# Shaping a minibinder around a target tyrosine

A tyrosine on one of the target's strands sits at the heart of this site, touched by both a strand and a helix of a 63-residue minibinder. The target is an Eco57I restriction-modification methylase domain-containing protein from *Clostridioides difficile*.

Target sequence: MIKNPYPRILDISCGCGNFLLEVYDILYDLFEENIYELKKKYDENYWTVDNIHRHILNYCIYGADIDEKAISILKDSLTNKKVVNDLDESDIKINLFCCDSLKKKWRYKFDYIVGNPPYIGHKKLEKKYKKISPRKI

Starting binder: SRTYVIQLDGIPLTPEQRARRRRVLKEVIRRFDEMLANEDDDDDDDDDELIRVQVSPNGYRFV

In silico complex, binder last:
């Protein structure tokens, strides 16, 4: 967490989120456990317990599935993970894609992938769209 | 640079087994995140490494 505050996790066939919902809870626990060290090393105004939800959804969780209804259900489930009732969610992007994940052109290198990804895809994506740290503040 | 491919059991888990698997997965992310952060990120065209990890309620193993 402290040295890598932007871990990217992709589920290439995420369905309604049996795995990604579990990943959300794990990441929340890890960020919350490390929040004071994150404040010391990075932007203390960004690294707050109230902002962990936004951080996980914007930068950490990625999913793909061909079933549009499953994606819609998972988006609702992730949105409902928030702990702050009146949180402004206008800048939250949920990185779920209704697509064939084997045909999608991924713009990021992932740290963790669930499934059996194509052998070559990550190198081509990394070379074309160099990994850019989303936030260092 | 490394990417960890997480493989799960395809068998339905009891709530107790799911809780154990969650704890294993949390430990995997905690420990492997340090390994990812300590990589020498040379932007040269070295091949990306895929490391396959089987995760179950009883622990994890490299495959």
């Amino acid at each position: 967490m402290i040295k890598n505050p932007y871990p990217r996790i992709l589920d290439i066939s995420c369905g309604c989120g049996n795995f990604l919902l579990e990943v959300y809870d794990i990441l929340y626990d890890l960020f919350e456990e490390n929040i004071y060290e994150l404040k010391k090393k990075y932007d203390e105004n960004y690294w707050t317990v109230d902002n962990i939800h936004r951080h996980i959804l914007n930068y950490c969780i990625y999913g793909a599935d061909i079933d549009e209804k499953a994606i819609s259900i998972l988006k609702d489930s992730l949105t409902n993970k928030k702990v702050v009732n009146d949180l402004d969610e206008s800048d939250i992007k949920i990185n779920l894609f209704c697509c064939d994940s084997l045909k999608k052109k991924w713009r990021y290198k992932f740290d963790y992938i669930v499934g059996n990804p194509p052998y070559i895809g990550h190198k081509k994506l990394e070379k074309k769209y160099k990994k850019i740290s989303p936030r260092k503040i | 640079s490394r990417t960890y491919v997480i493989q799960l059991d395809g068998i339905p888990l009891t709530p107790e087994q799911r809780a154990r698997r969650r704890r294993v997965l949390k430990e995997v992310i905690r420990r492997f995140d340090e390994m990812l952060a300590n990589e020498d990120d040379d932007d040269d065209d070295d091949d990306d490494e895929l490391i396959r990890v089987q995760v179950s309620p009883n622990g994890y193993r490299f495959v």

The binder's first strand pairs with the target backbone around that tyrosine, Tyr112. Its helix lies against a target helix bearing nonpolar Phe19, Ile26 and Leu30 and acidic Glu22, Asp25, Asp29 and Glu33.

Each step changes the best binder so far, called the baseline. All structures and shifts in binding are computed, and none has been checked by experiment.

## Step 1

True or false: Leu8→Met with Arg22→Lys makes little difference to binding? False; predicted binding improves, and both changes enter the baseline.

On the binder's strand, Met8 keeps leucine's contact with target Phe19 and adds a backbone hydrogen bond to target Gly115. On its helix, Lys22 moves a salt bridge from target Asp29 to Asp25 and also meets target Glu22. Either change could account for the gain.

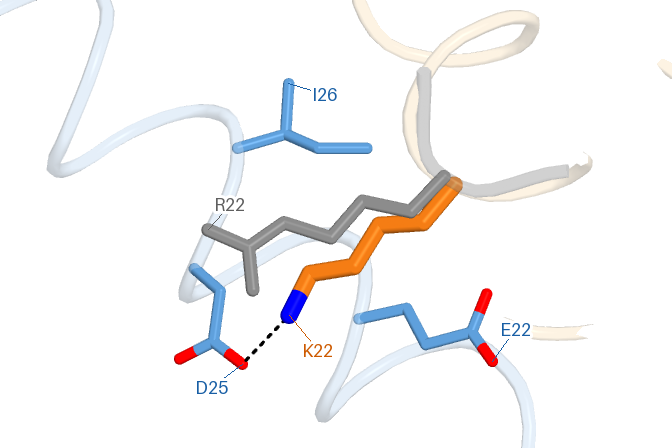
Arg22→Lys, with the old side chain in gray, the new in orange, and target Glu22, Asp25 and Ile26 in blue. The close-ups each come from a single predicted structure, whose polar contacts are dashed; the discussion ignores those that don't recur across predictions.

## Step 2

Which way does affinity move with Ile29→Ser and Asp33→Asn? Sharply downward, the prediction says.

In the baseline helix, Ile29 rests on target Leu30, while Asp33 hydrogen-bonds to the backbone of target Met1. The variant cannot be placed reliably, so lost nonpolar bulk and lost charge are only possible causes.

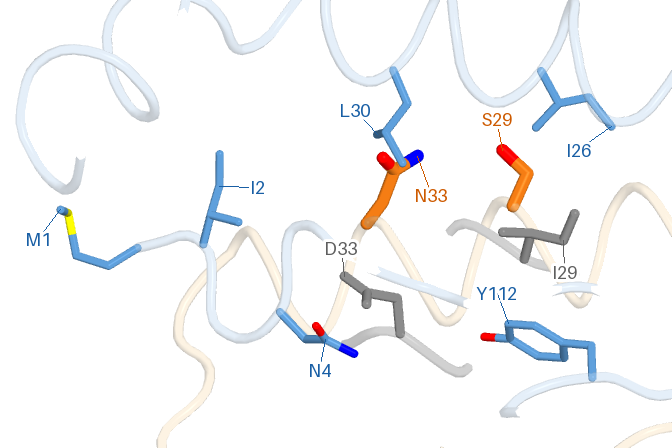
Ile29→Ser and Asp33→Asn near target Met1, Leu30 and Tyr112.

## Step 3

Do Ser1→Ala, Arg18→Val and Arg21→Gly improve binding? No, they bring a large predicted regression.

Binder Ser1 normally hydrogen-bonds to target Lys109, and Arg18 only grazes target Glu22. Binder Arg21 forms a salt bridge with that glutamate and leans on target Phe19. No dependable structure emerges, but glycine can do neither job and tends to destabilize helices.

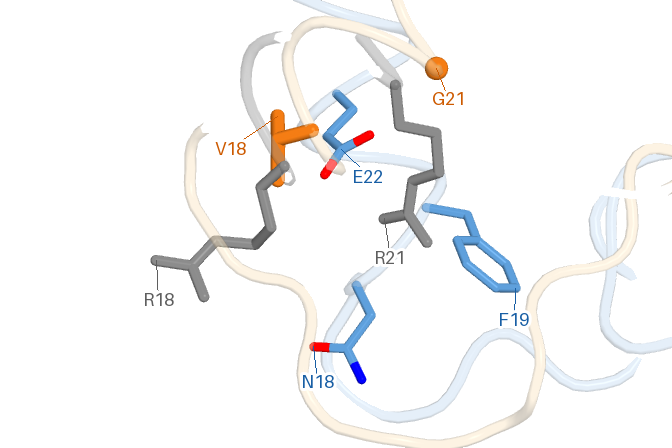
Arg21→Gly and Arg18→Val beside target Asn18, Phe19 and Glu22.

## Step 4

Is the target held more firmly with Arg2→Trp, Ile6→Leu and Asp46→Trp? No, far less firmly in the model.

Binder Arg2 and Asp46 contribute little contact, whereas Ile6 pairs with the target backbone and nestles against target Tyr112 and Val114. Leucine may suit this strand less well, though the new arrangement is uncertain and the tryptophans could share the blame.

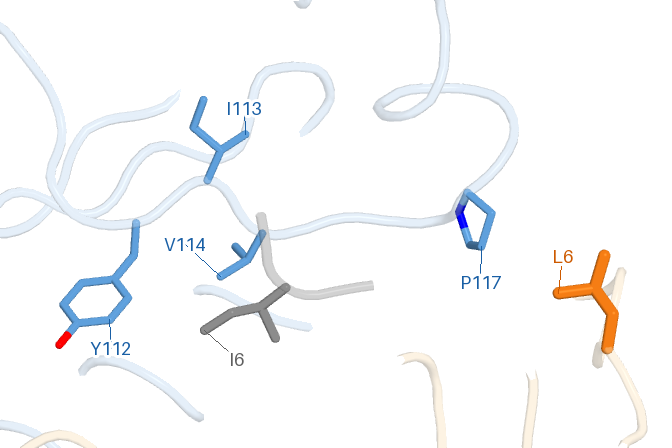
Ile6→Leu alongside target Tyr112, Ile113 and Val114.

## Step 5

True or false: binding hardly shifts with Arg2→Glu, Phe32→Met and Asp47→Trp? False; computed binding deteriorates greatly.

Binder Arg2 and Asp47 are peripheral, but Phe32 on the helix lies against target Tyr112. Losing that aromatic pairing is a plausible cause, with no trustworthy structure to confirm it.

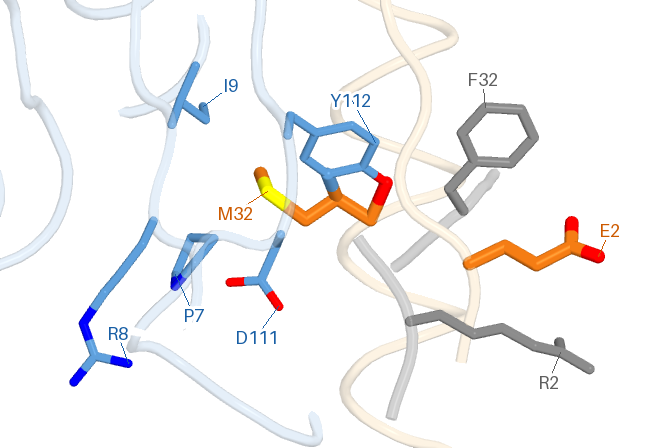
Phe32→Met and Arg2→Glu near target Pro7, Asp111 and Tyr112.

## Step 6

Where does affinity go with Arg2→Lys and Asp33→Glu? Nowhere much, by prediction, so the baseline stays.

Binder Lys2 remains at the fringe. The longer Glu33 keeps the hydrogen bond to target Met1 and adds one to target Asn4, while binder Ile6 and Ile29 lose contacts with target Tyr112. The gains and losses may cancel.

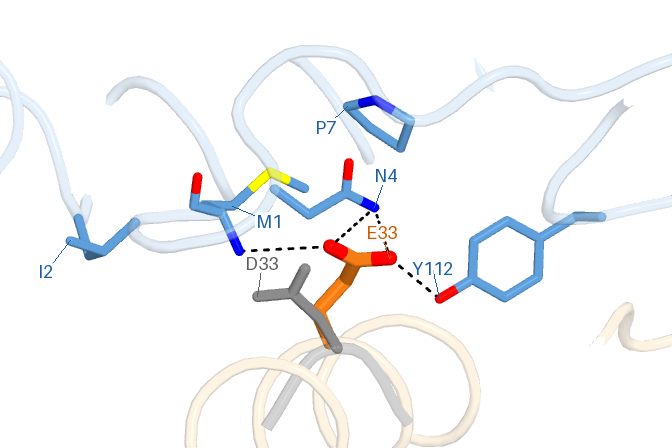
Asp33→Glu among target Met1, Asn4 and Tyr112.

## Step 7

Is Asp9→Gln with Gly10→Asn an improvement? No; modelled binding is neither better nor worse, and the pair is not kept.

These binder loop positions only skim the target before and after, with Gln9 near target Phe19 and Asn10 near target Asn18. That probably explains their tolerance.

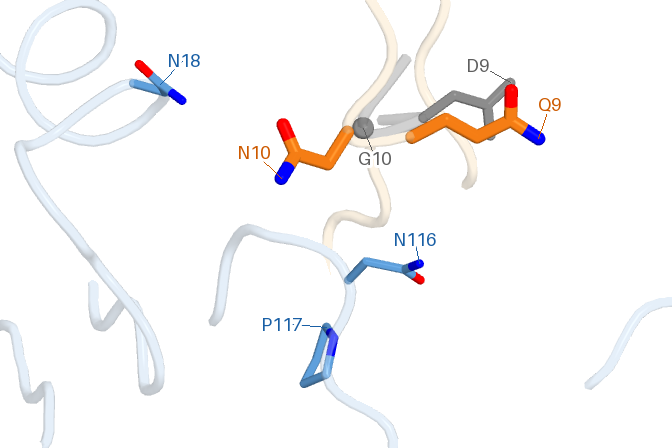
Asp9→Gln and Gly10→Asn near target Asn18, Asn116 and Pro117.

## Step 8

Do Leu25→Met and Ile51→Thr give a firmer grip? No, the expected grip is much weaker.

Binder Leu25 touches target Ile26 from the helix, while Ile51 on the second strand has no lasting target contact. The variant's placement is unresolved. Methionine might fit poorly, or threonine might disturb the binder's own fold.

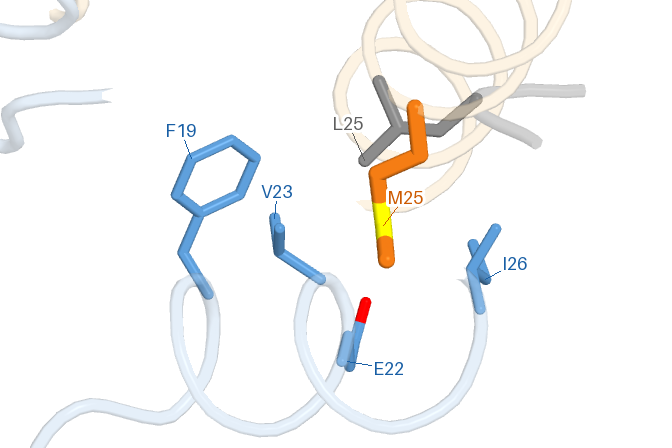
Leu25→Met facing target Phe19, Val23 and Ile26.

## Step 9

True or false: Ile6→Val, Ala37→Arg and Arg52→Lys leave binding much as it is? False; predicted binding falls steeply.

Valine trims the strand side chain that meets target Tyr112 and Val114, arginine brings positive charge beside target Lys3, and lysine alters the salt-bridge partner of target Glu126. Without a reliable complex, all three remain suspects.

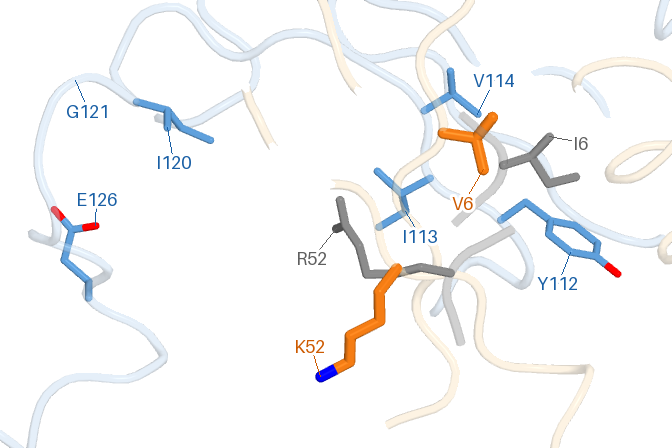
Ile6→Val and Arg52→Lys with target Tyr112, Val114 and Glu126.

## Step 10

In which direction do Lys26→Phe and Asp48→Gln push affinity? Far downward, as computed.

Binder Lys26 forms salt bridges with target Asp29 and Glu33, and binder Asp48 forms one with target Lys109. Neither replacement is charged. The new geometry is unclear, but phenylalanine seems a poor partner for two acids.

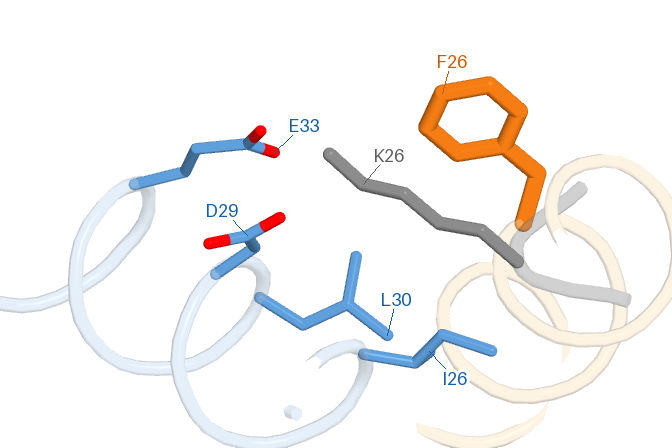
Lys26→Phe opposite target Ile26, Asp29, Leu30 and Glu33.

## Step 11

Does the variant with Ser1→Asp and Phe32→Asn bind better? No, it is a predicted regression.

Binder Asp1 loses serine's hydrogen bond to target Lys109 despite its complementary charge. Binder Asn32 still touches target Tyr112 and hydrogen-bonds to it, but binder Ile29 and Asp33 lose their backbone bonds to that tyrosine. A small polar group may be a poor substitute for the ring.

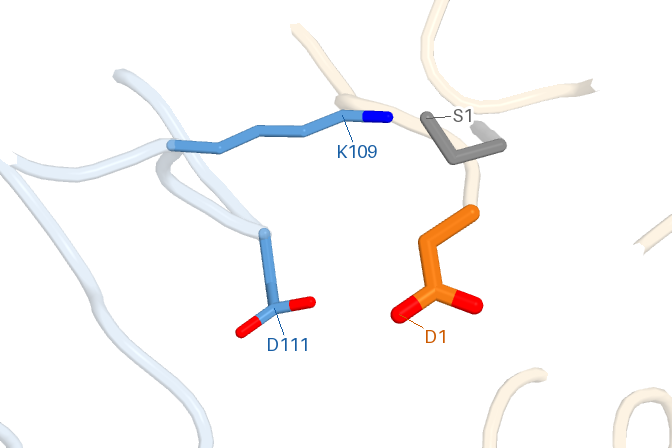
Ser1→Asp beside target Lys109 and Asp111.

## Step 12

Might Arg18→Met and Ala37→Ser leave the target more firmly bound? No, much less firmly, according to the model.

Both sit on the binder's helix, where Arg18 brushes target Glu22 and Ala37 rests against target Lys3. The variant has no convincing placement, and these modest contacts do not explain so large a loss.

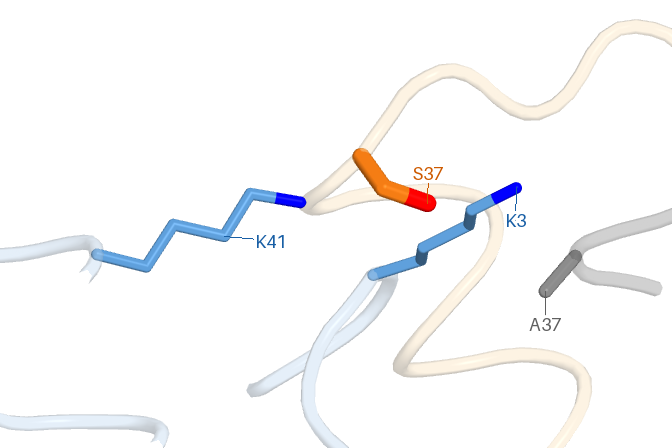
Ala37→Ser near target Lys3 and Lys41.

## Step 13

True or false: Gln7→Gly, Met8→Phe and Asp46→Ser matter little? False; modelled binding becomes far worse.

On the baseline's first strand, Gln7 meets target Pro117 and Ile120, and Met8 meets target Phe19; Asp46 in a binder loop has no steady partner. Glycine could loosen the strand, or phenylalanine could crowd it, though the structure is too uncertain to tell.

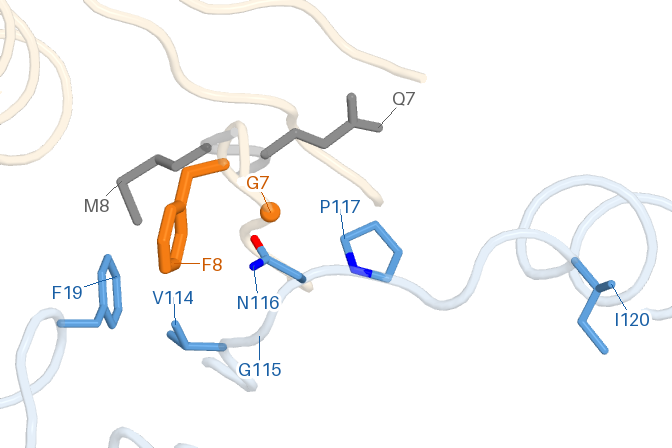
Met8→Phe and Gln7→Gly with target Phe19, Gly115, Pro117 and Ile120.

## Step 14

How does affinity move with Arg21→His, Phe32→Trp and Ala37→Gly? It drops a long way in the prediction.

These helix positions ordinarily engage target Phe19 and Glu22, Tyr112, and Lys3, respectively. No clear binding mode results. Histidine probably forfeits the salt bridge, tryptophan needs more room, and glycine may fray the helix.

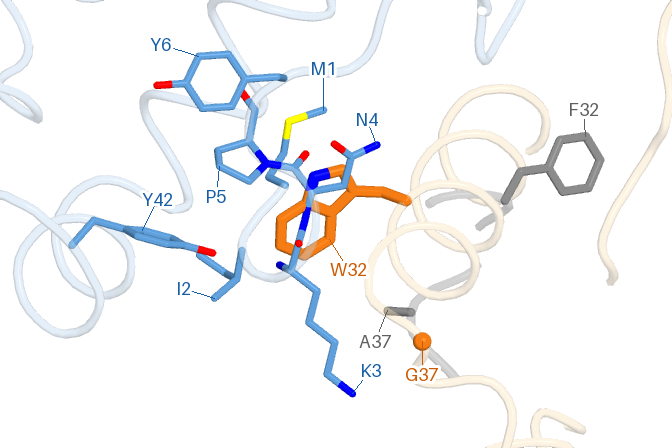
Phe32→Trp and Ala37→Gly near target Met1, Lys3 and Asn4.

## Step 15

Are Tyr4→Phe, Lys22→Tyr and Asp48→Tyr an advance? No, they are a major computed setback.

Binder Tyr4 lies against target Tyr112, and phenylalanine preserves its ring. The other changes remove charges that pair with target Asp25 and Lys109 and put bulky rings in their place. They seem likelier causes, although the complex cannot be modelled with confidence.

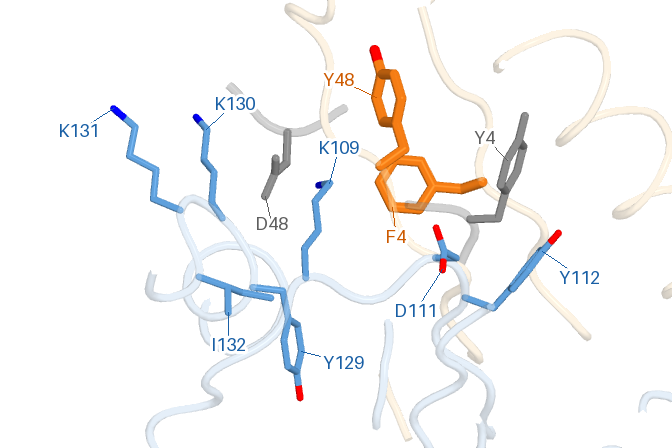
Tyr4→Phe and Asp48→Tyr with target Lys109, Tyr112, Lys130 and Lys131.

## Step 16

Would Tyr4→Phe, Val28→Ala and Asp48→Asn hold the target more firmly? Yes, more firmly by prediction, and all three join the baseline.

Binder Phe4 retains the strand pairing and the contact with target Tyr112, while Ala28, like valine, has no steady target contact. On the second strand, Asn48 gives up the salt bridge to target Lys109 but still touches it, and shifts a hydrogen bond from the backbone of target Lys131 to that of Tyr129. No single change can take the credit, but that salt bridge appears dispensable.

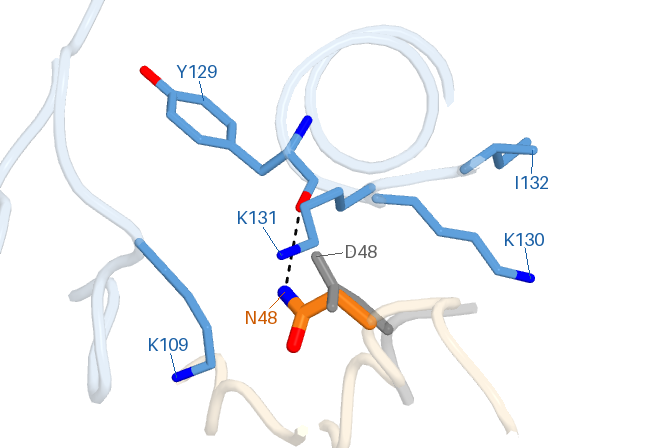
Asp48→Asn beside target Lys109, Tyr129 and Lys131.

## Step 17

True or false: Gly10→Gln with Arg30→Tyr scarcely affects binding? False; predicted binding weakens.

Binder Gln10 reaches target Phe19, but nearby Met8 loses its backbone bond to target Gly115. Binder Tyr30 lacks arginine's salt bridge to target Glu33 and most of its contact with target Leu30. These losses presumably outweigh the gains.

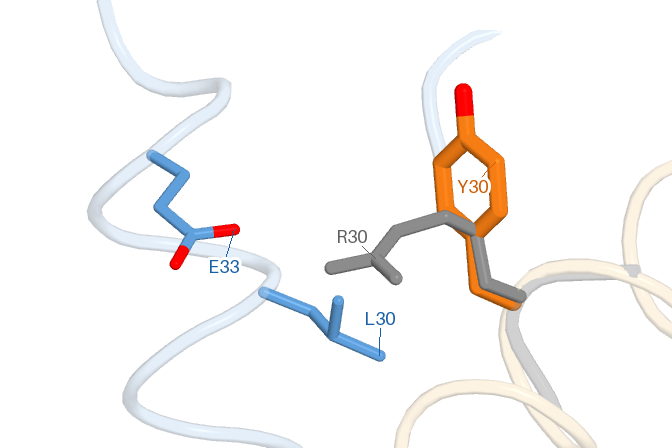
Arg30→Tyr opposite target Leu30 and Glu33.

## Step 18

Which way do Ser1→Thr and Arg21→Lys take affinity? Downward, in the model.

Binder Thr1 touches target Lys109 as serine does. Binder Lys21 keeps the salt bridge with target Glu22 but loses contact with target Phe19. Arginine's broad, flat end may therefore offer more than charge, though the threonine could also contribute to the loss.

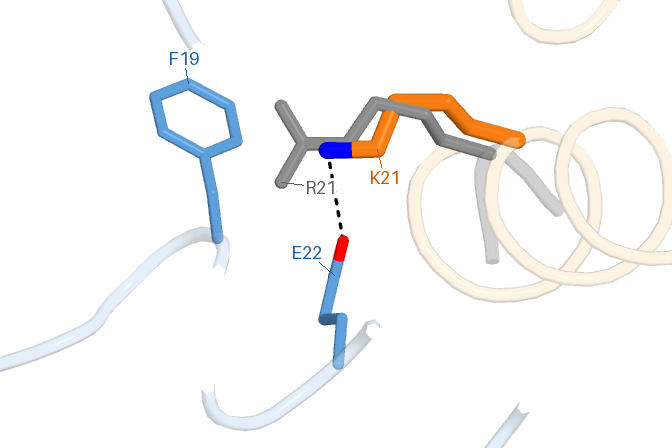
Arg21→Lys beside target Phe19 and Glu22.

## Step 19

Do Gly10→Asn and Leu25→Phe make a better binder? No; computed binding is about the same, and the baseline stands.

Binder Asn10 stays at the margin near target Asn116. Binder Phe25 keeps leucine's contact with target Ile26 and extends to target Val23 and Val114. There seems to be room for a ring, but the extra contact brings no evident benefit.

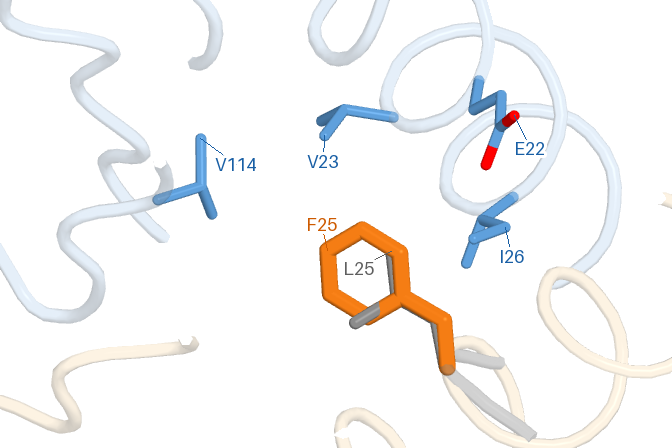
Leu25→Phe among target Val23, Ile26 and Val114.

## Which design comes out best?

The step 16 design does, and it is predicted to bind far better than the start, with a confidently modelled interface. It carries Tyr4→Phe, Leu8→Met, Arg22→Lys, Val28→Ala and Asp48→Asn.

Final binder: SRTFVIQMDGIPLTPEQRARRKRVLKEAIRRFDEMLANEDDDDDDDDNELIRVQVSPNGYRFV

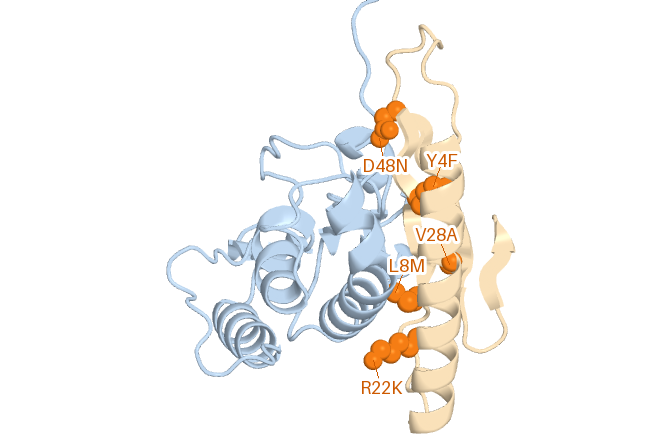
The final complex, with the target in pale blue, the binder in pale orange and side chains that differ from the start as orange spheres.

## What does this target want from a binder?

Every step combines changes, so preferences at single positions are inferences. The predictions favor a binder strand paired with the backbone of target Asp111, Ile113 and Gly115. That strand carries an aromatic ring at position 4 against target Tyr112, isoleucine at 6 against target Val114, and methionine at 8 against target Phe19.

On the binder's helix, they favor nonpolar side chains over target Ile26, Leu30 and Tyr112: leucine or phenylalanine at 25, Ile29 and Phe32. Binder Arg21, Lys22, Lys26 and Arg30 answer the target's row of acids. Either acidic residue serves at binder position 33, alanine remains the choice at 37, and asparagine suits 48 on the second strand.

The predictions disfavor designs that swap those positive charges for aromatic rings, put glycine into the contacting strand or helix, or replace binder Ser1, Ile6 or Phe32. An added contact is no guarantee of stronger predicted binding, especially when a salt bridge on the helix or a bond between the strands is lost along the way.